# Stepwise edits to a nanobody against a bacterial WbqC family protein

Target, a WbqC family protein: MKLAIMQPYLFPYLGYFQLMHAVDSFVVYDDVNFIKGGWINRNNILCNGNRQLITLPLLAASPNKLINQIEISSQHKILQSIQQNYRKAPHFESIYPLLESILRYESRNLADFLDFQLRSICAQLDLRPKWHTSSALGKNCELRGQDKVLAICEQLGATEYINLPGGKVLYGPQAFASHGLKLSFIEPRAVSYQQFGNGFLPNLSIIDVMMFNDKEQCAKLLQEYDLG

Starting nanobody, numbered sequentially along the chain: QVQLQESGGGLVQAGGSLRLSCAASGNIYDDTPFGWYRQAPGKEREFVAGISVKNTRYADSVKGRFTISRDNAKNTVYLQMNSLKPEDTAVYYCAAADRFGDKLYWGQGTQVTVSS

Predicted complex (target, then binder):
């Protein structure tokens, strides 16, 4: 059984979903500390050939709180920004209602909202991993880093742990092998698709991918990676 | 969009100590993972130490002798190397994960030479 464990991100980029394509089971890592300035509550969308940061506002966010201990503020302009920036995109009429339903989800808990968002987008992308929530697992909650990942893998009966390339600094294959685990990293390929202009701006939110690509095109993009 | 500059290398006798620094600039965040790697002549680049927010990892060959740390206010990562051995002779590289974790950025390297 192939497993990935990731912090929940706001409308993550294509590589995040390529990771979910590569695994059988996915763990939403809701019981780790919030990190200011990361991707948990922020991402970039297209604006006139440039990046525009969208932010989900939070109440009293702190690096001393776990992601599942943070509340969402009641006010944001994300839907307005999506409408303004993508109204002329070829798949706006089919994708905007999905994004509206996600952003109107009534949980004020950040982790619950992001979990719902990830599941909703995966359903649109025809991705169906077996879902788990880290905080609902019966592991030692004091574990951190690689040891916490190894404990989750053991509890779930994983045989392979798959991460993004940045995880190479965090996780060592010998430690995983000593626990009967293969450690692998996806290597996303460079991709491009038609956006509004003659150029292409890569590494935007999955929102951009879905606005410019139908389900069949998205399925092809989800496969554009290697395992190493 | 991430630039890394190593410093602190040099020549040292076996049993000695050195402290390497990696100054980072560009799109660096509090959760950016950093690592130290090394490459001896004729060998492949190998992992030495890694750090995320509070969690560290070390290669077995350096555990107990090397300590990685970071100062987010200065965007600087350190490698304290104690009890150096001739086998530690290598070019030491700083690495940082990119904004999405899709690749590693690398510094230019700093030479560490441990004489017997």
């Amino acid at each position: 059984m192939k497993l990935a464990i990731m912090q929940p991100y706001l409308f993550p980029y294509l590589g995040y979903f390529q990771l979910m394509h590569a695994v059988d089971s996915f763990v939403v890592y809701d019981d780790v500390n919030f990190i200011k300035g990361g991707w948990i509550n922020r991402n970039n969308i297209l604006c006139n050939g440039n990046r525009q940061l969208i932010t989900l506002p939070l109440l009293a966010a702190s690096p001393n709180k776990l992601i599942n201990q943070i509340e969402i503020s009641s006010q944001h302009k994300i839907l307005q920004s999506i409408q303004q920036n993508y109204r002329k995109a070829p798949h706006f009429e089919s994708i905007y209602p999905l994004l509206e339903s996600i952003l109107r989800y009534e949980s004020r808990n950040l982790a619950d909202f992001l979990d719902f968002q990830l599941r909703s987008i995966c359903a649109q992308l025809d991705l169906r991993p077996k879902w788990h929530t880290s905080s609902a697992l019966g592991k030692n909650c004091e574990l951190r880093g690689q040891d916490k990942v190894l404990a989750i893998c053991e509890q779930l009966g994983a045989t392979e742990y798959i991460n993004l390339p940045g995880g190479k600094v965090l996780y060592g294959p010998q430690a995983f092998a000593s626990h009967g685990l293969k450690l692998s990293f996806i290597e996303p390929r460079a991709v491009s698709y038609q956006q509004f202009g003659n150029g292409f701006l890569p590494n935007l939110s999955i929102i951009d991918v879905m606005m410019f690509n139908d389900k069949e095109q998205c399925a092809k993009l989800l496969q554009e990676y290697d395992l190493g | 969009q991430v630039q890394l500059q190593e410093s602190g290398g040099g020549l040292v006798q076996a049993g000695g100590s050195l402290r390497l620094s990696c100054a980072a600039s560009g799109n660096i965040y509090d959760d950016t993972p950093f690592g130290w790697y090394r490459q001896a002549p004729g060998k492949e680049r190998e992992f030495v130490a890694g750090i995320s927010v509070k969690n560290t990892r070390y290669a077995d060959s350096v555990k107990g002798r090397f300590t990685i740390s970071r100062d987010n206010a200065k965007n600087t990562v350190y490698l304290q190397m104690n009890s150096l051995k001739p086998e530690d002779t290598a070019v030491y590289y700083c690495a940082a994960a990119d904004r999405f974790g899709d690749k590693l950025y690398w510094g230019q390297g700093t030479q560490v030479t441990v004489s017997s």

All structures and binding outcomes here are computed predictions, not measurements.

## Step 1: glycine 35 to isoleucine, aspartate 102 to phenylalanine

With Ile35 and Phe102, predicted binding falls below that of the starting nanobody, which remains the working design. Beforehand, Gly35 in CDR1 grazes the target's Val169, and Asp102 in CDR3 packs and hydrogen-bonds with the target's Tyr13. The variant has no reliable pose, so neither larger side chain can be singled out.

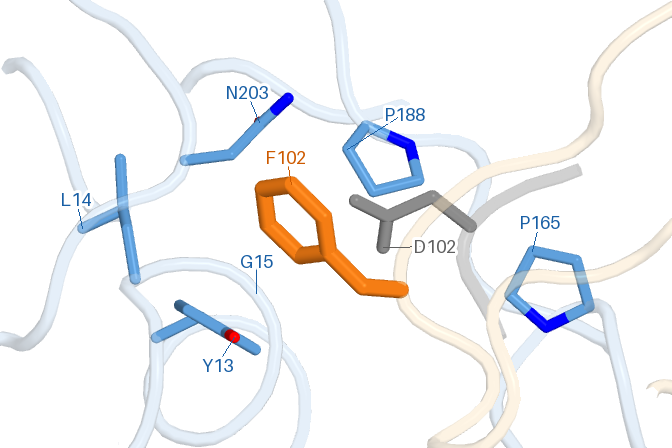
Aspartate 102 to phenylalanine near target Tyr13 and Pro188, with the old side chain gray, the new one orange and target residues blue. These views use one predicted model apiece and draw its polar contacts as dashes; a bond that most other predictions lack is treated as absent in the text.

## Step 2: glycine 35 to histidine

In silico, the His35 variant's affinity declines relative to the working design, and the edit is dropped. No dependable pose emerges. Since this edit stands alone, it suggests that there is little room for a side chain beside the target's Val169.

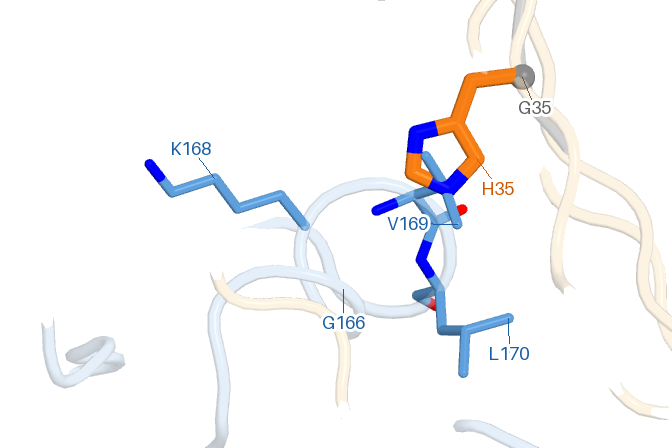
Glycine 35 to histidine, laid onto the earlier design's pose, near target Val169 and Leu170.

## Step 3: tyrosine 29 to isoleucine, aspartate 102 to methionine

The Ile29/Met102 mutant should bind more tightly, and it becomes the working design. In CDR1, Ile29 packs against the target's Gly37, which Tyr29 only brushed. Met102 gives up the hydrogen bond to target Tyr13 but keeps the packing and reaches Pro188. A flexible nonpolar chain plausibly suits these two rings, though either edit could supply the gain.

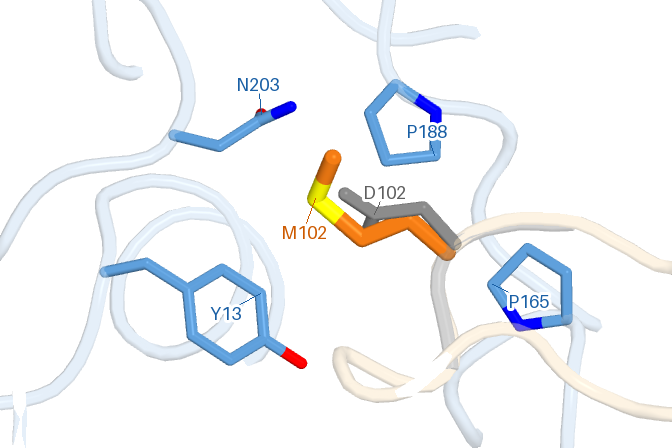
Aspartate 102 to methionine near target Tyr13 and Pro188.

## Step 4: isoleucine 29 to valine, glycine 50 to threonine

With Val29 and Thr50 in place, predicted binding is much weaker, and both are discarded. The pose is uncertain. Valine shortens the side chain resting on target Gly37, while threonine adds a branch in CDR2 where glycine skimmed target Val169. Lost packing or crowding could be responsible.

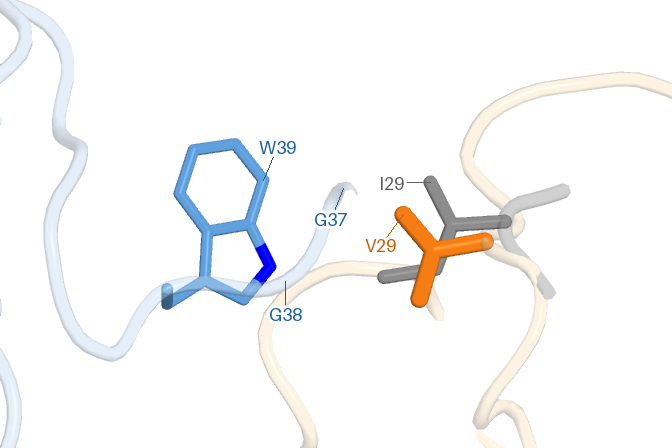
Isoleucine 29 to valine near target Gly37, Gly38 and Trp39.

## Step 5: serine 52 to leucine, phenylalanine 100 to tyrosine

Leu52 with Tyr100 is a predicted improvement on the working design, and both carry forward. In CDR2, Leu52 packs against the target's Leu170, which serine scarcely reached. In CDR3, Tyr100 retains phenylalanine's backbone hydrogen bond to target Tyr13 and its packing on Tyr13, Trp39 and Asn203. It adds hydrogen bonds to Asn44 and the Asn203 backbone, suggesting that a hydroxyl-bearing ring suits this partly aromatic, partly polar site.

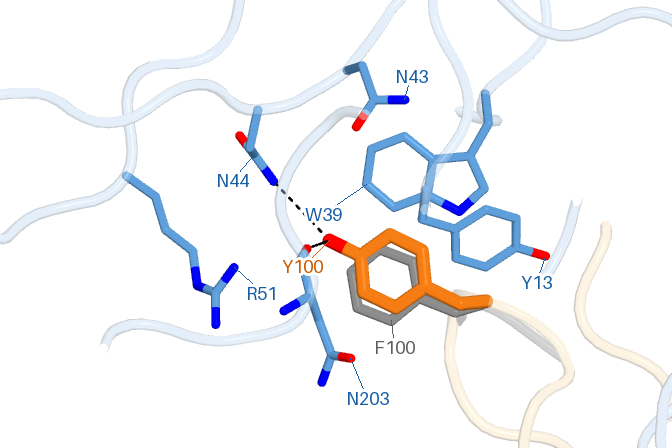
Phenylalanine 100 to tyrosine among target Tyr13, Trp39, Asn44 and Asn203.

## Step 6: aspartate 30 to serine, glycine 50 to proline

The Ser30/Pro50 variant's computed affinity drops, so the working design stands. Ser30 loses aspartate's marginal contact with target Ile35 and Lys36. Pro50 packs on target Leu170, and framework Phe47 gains packing along target residues 170 to 172. However, binder Tyr37 leaves target Val169, binder Val53 leaves target Ile35, and binder Arg57 loses its hydrogen bond to the target's Lys168 backbone. The new contacts apparently fail to offset these losses.

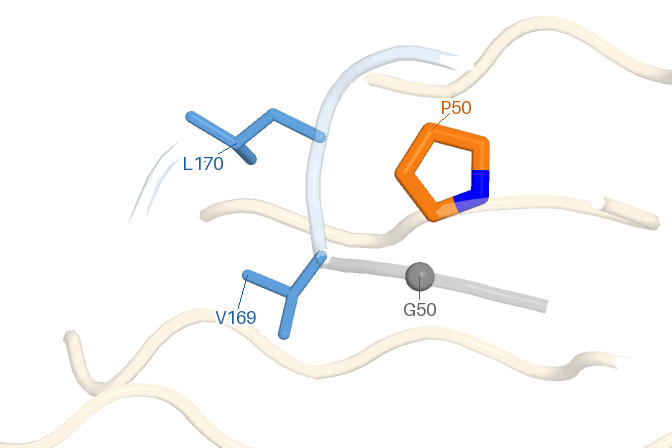
Glycine 50 to proline beside target Val169 and Leu170.

## Step 7: proline 33 to leucine, glycine 35 to serine

The Leu33/Ser35 mutant should bind far less tightly and is set aside. No credible pose is found. The edits remove a rigid CDR1 ring that packs on target Val169 and Leu170 and add a side chain next to the same Val169. Either could disturb a close fit.

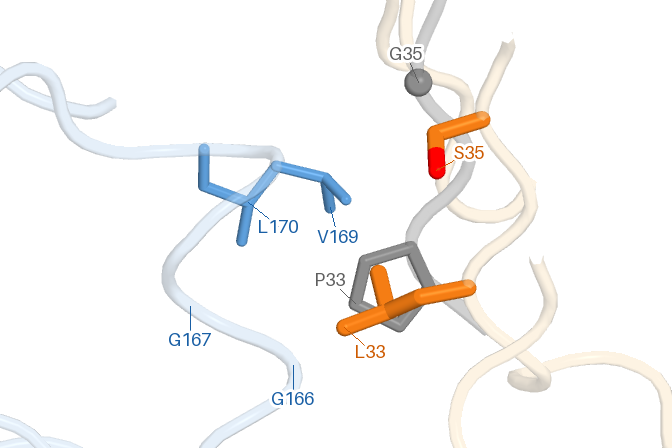
Proline 33 to leucine and glycine 35 to serine near target Val169 and Leu170.

## Step 8: glycine 101 to asparagine

With Asn101, modelled binding is about the same, and the working design keeps glycine. This CDR3 position retains its backbone hydrogen bond to target Gly166 and gains packing on Leu164, while binder Tyr100 loses its bond to target Asn44. The gain and loss may cancel.

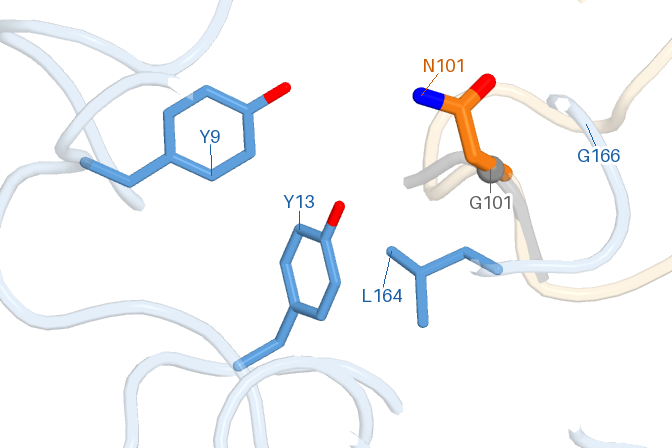
Glycine 101 to asparagine near target Leu164 and Gly166.

## Step 9: leucine 52 to isoleucine, arginine 99 to lysine

Ile52 with Lys99 is a predicted step back, and neither is kept. Ile52 still packs on target Leu170. In CDR3, Lys99 preserves arginine's packing and backbone hydrogen bond with target Trp39, and although still positive, it no longer lies close to target Arg42. Some packing appears elsewhere, but binder Tyr37 loses target Val169, and binder Arg57 and Tyr100 each lose a hydrogen bond. These indirect losses may explain the decline.

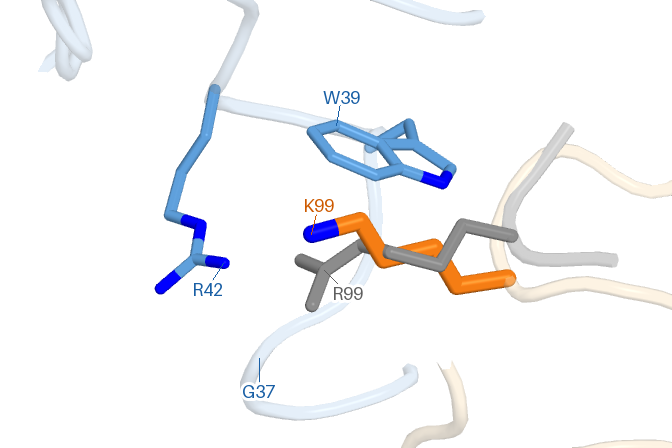
Arginine 99 to lysine near target Trp39 and Arg42.

## Step 10: aspartate 31 to valine, proline 33 to alanine, methionine 102 to glutamine, leucine 104 to serine

In silico, the Val31/Ala33/Gln102/Ser104 variant's affinity falls sharply, leaving the working design unchanged. All four original residues pack on the target: Asp31 on Ile35, Pro33 on Val169 and Leu170, Met102 on Tyr13 and Pro188, and Leu104 on Lys168. Three become smaller or more polar, which may weaken that packing, but without a reliable pose the cause stays open.

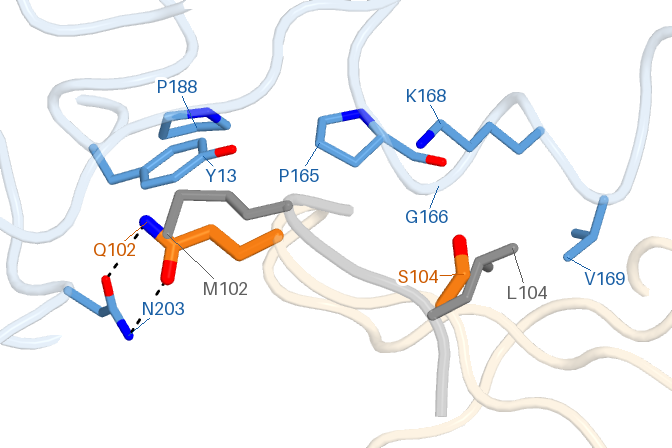
Methionine 102 to glutamine and leucine 104 to serine near target Tyr13, Lys168 and Pro188.

## Step 11: arginine 99 to serine

The Ser99 mutant should bind more strongly and becomes the working design. Serine keeps the packing and backbone hydrogen bond with target Trp39 while removing a positive charge near target Arg42. Binder Tyr100 switches its hydrogen bond from target Asn44 to Asn43, and binder Ile29 and Met102 gain packing on target Gly38 and Gly15, respectively. Less repulsion and less bulk probably help the loop settle.

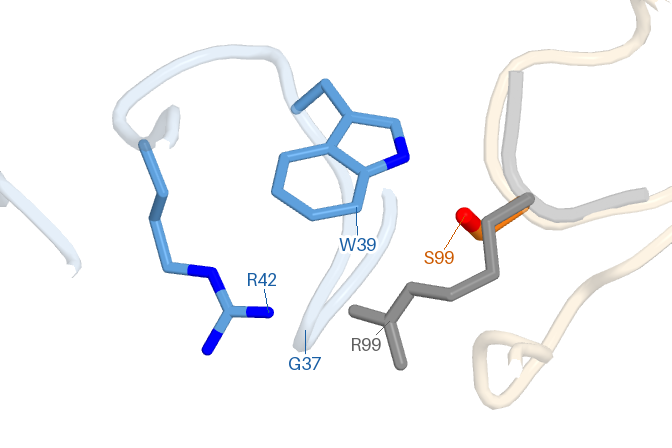
Arginine 99 to serine near target Trp39 and Arg42.

## Step 12: isoleucine 29 to leucine, tyrosine 100 to glycine

With Leu29 and Gly100, predicted binding is far weaker, and both are rejected. Leu29 touches only target Gly37, whereas isoleucine also covered Gly38 and Trp39. Gly100 keeps the backbone bond to target Tyr13 but loses all of tyrosine's packing and its other hydrogen bonds. Binder Ser99 also loses its backbone bond to target Trp39. The missing ring is the likelier cause, though it is not tested alone.

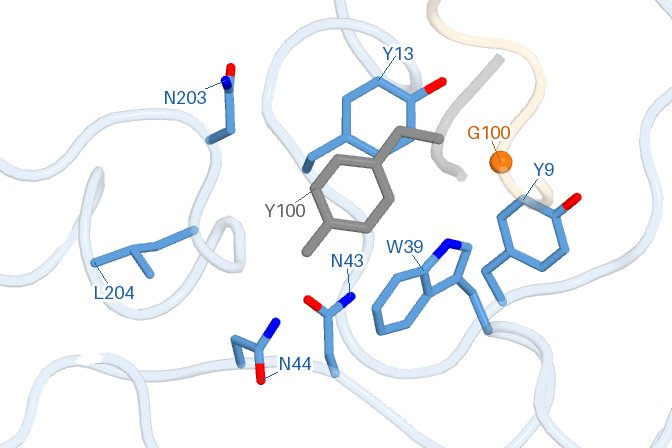
Tyrosine 100 to glycine among target Tyr13, Trp39, Asn43 and Asn203.

## Step 13: phenylalanine 34 to methionine, glycine 101 to threonine

Met34 with Thr101 is a predicted advance, and both join the working design. Position 34 in CDR1 remains in only faint contact with target Val169. Thr101 trades the backbone bond to target Gly166 for one to Tyr13, and packs on Tyr13 and Asn203. Binder Ser99 gains a side-chain hydrogen bond to target Trp39, and binder Tyr100 gains one to the target's Ser205 backbone, although Ile29 and Tyr37 lose some packing. CDR3 seems better seated, but a contribution from Met34 cannot be excluded.

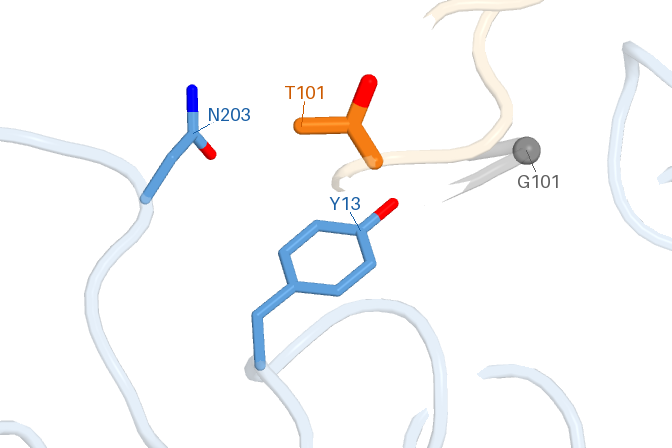
Glycine 101 to threonine near target Tyr13 and Asn203, with the old binder laid onto the new pose.

## Step 14: serine 99 to threonine, leucine 104 to valine

The Thr99/Val104 variant's computed affinity declines steeply, and neither edit is retained. Thr99 keeps the side-chain bond to target Trp39 but loses the backbone one. In CDR3, Val104 still packs on target Pro165 but exchanges Lys168 for Val169. Framework contacts shift, and binder Arg57 loses its bonds to the target's Lys168 and Val169 backbone. Branching close to the main chain may displace the binder from these partners.

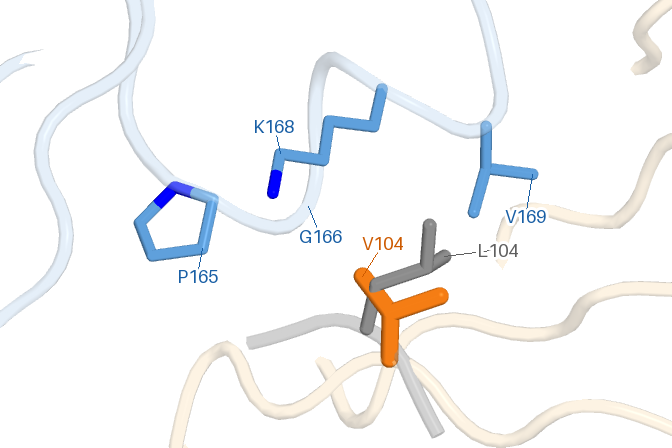
Leucine 104 to valine near target Pro165, Lys168 and Val169.

## Step 15: aspartate 31 to alanine, proline 33 to isoleucine, glycine 50 to lysine, tyrosine 100 to leucine

The Ala31/Ile33/Lys50/Leu100 mutant should bind much more weakly, so the working design is unchanged. It has no trustworthy pose. Leucine cannot make tyrosine's side-chain hydrogen bonds, alanine offers less surface to target Ile35, and Ile33 and Lys50 add bulk near target Val169. Their separate effects are unknown.

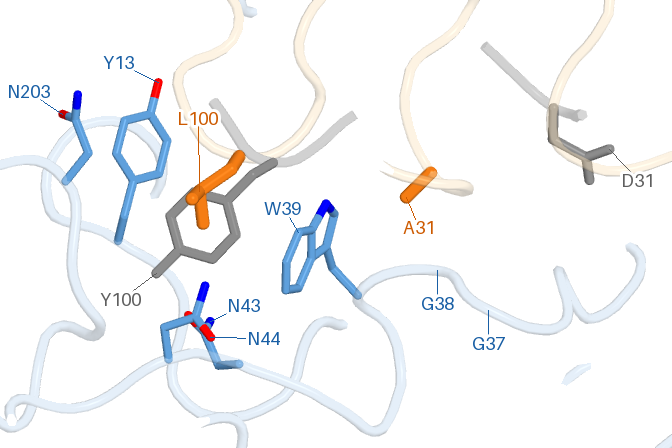
Tyrosine 100 to leucine and aspartate 31 to alanine, shown with target Tyr13, Gly37, Trp39 and Asn203.

## Step 16: isoleucine 51 to glycine, leucine 52 to arginine, valine 53 to leucine, asparagine 55 to tyrosine

With Gly51, Arg52, Leu53 and Tyr55 in CDR2, predicted binding is stronger, and all four are kept. Gly51 only skirts target Val169 and Leu170, and position 53 has no stable contact before or after. Arg52 maintains the packing on target Leu170, presumably through its long aliphatic stem. Tyr55 packs on target Gly145 and Gln146, where asparagine had no lasting contact. This is the clearest new interaction, though its effect is not isolated.

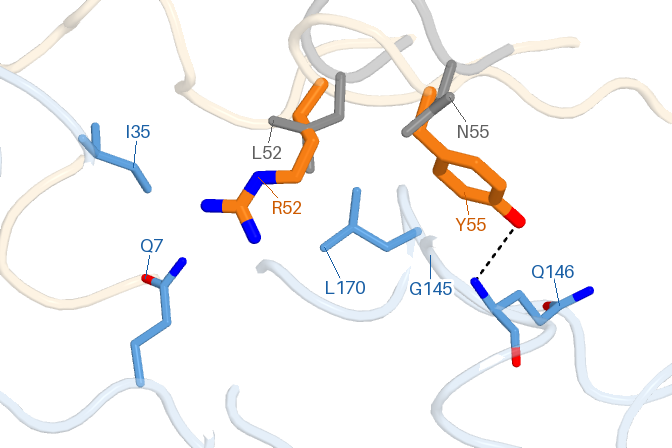
Leucine 52 to arginine and asparagine 55 to tyrosine near target Gly145, Gln146 and Leu170.

## The final design and the target's preferences

The best design overall combines the edits of steps 3, 5, 11, 13 and 16. It is predicted to bind far better than the starting nanobody, with a confidently modelled interface.

Final sequence: QVQLQESGGGLVQAGGSLRLSCAASGNIIDDTPMGWYRQAPGKEREFVAGGRLKYTRYADSVKGRFTISRDNAKNTVYLQMNSLKPEDTAVYYCAAADSYTMKLYWGQGTQVTVSS

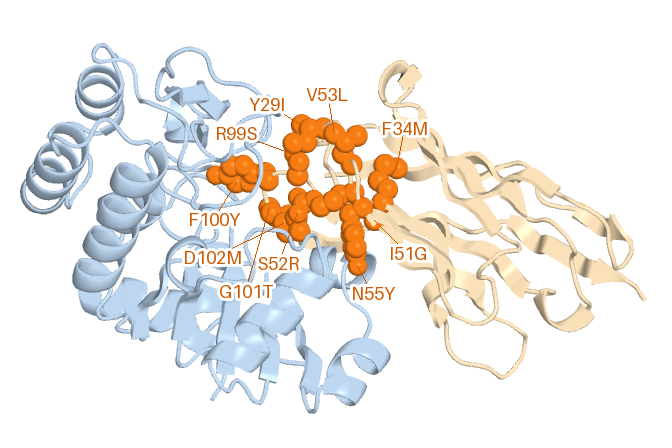
The final complex, with the target pale blue, the binder pale orange and side chains that differ from the start as orange spheres.

The predictions favor a CDR3 anchored by Tyr100, whose ring packs on target Tyr13, Trp39, Asn43 and Asn203 and which hydrogen-bonds to Asn43 and the backbone of Asn203 and Ser205. Its preferred neighbors are a small, uncharged Ser99 bonded to target Trp39 and a compact Thr101 against target Tyr13. Nonpolar Met102 finishes on target Leu164 and Gly166, sharing a backbone bond with the latter, and Leu104 covers target Pro165 and Lys168.

Along target residues 168 to 171, the predictions favor backbone hydrogen bonds from binder Arg57 and Tyr37, with packing from Pro33, Phe47 and a leucine or arginine at 52. At the edges, binder Ile29 rests on target Gly37, Asp31 on Ile35, and aromatic Tyr55 on Gly145 and Gln146.

They disfavor a positive charge near target Arg42, and every variant that replaces binder Gly35, Gly50, Pro33, Leu104 or the ring at 100 is predicted to bind more weakly. Of those replacements, only histidine at 35 is tested alone, so the rest are cautions drawn from combined edits.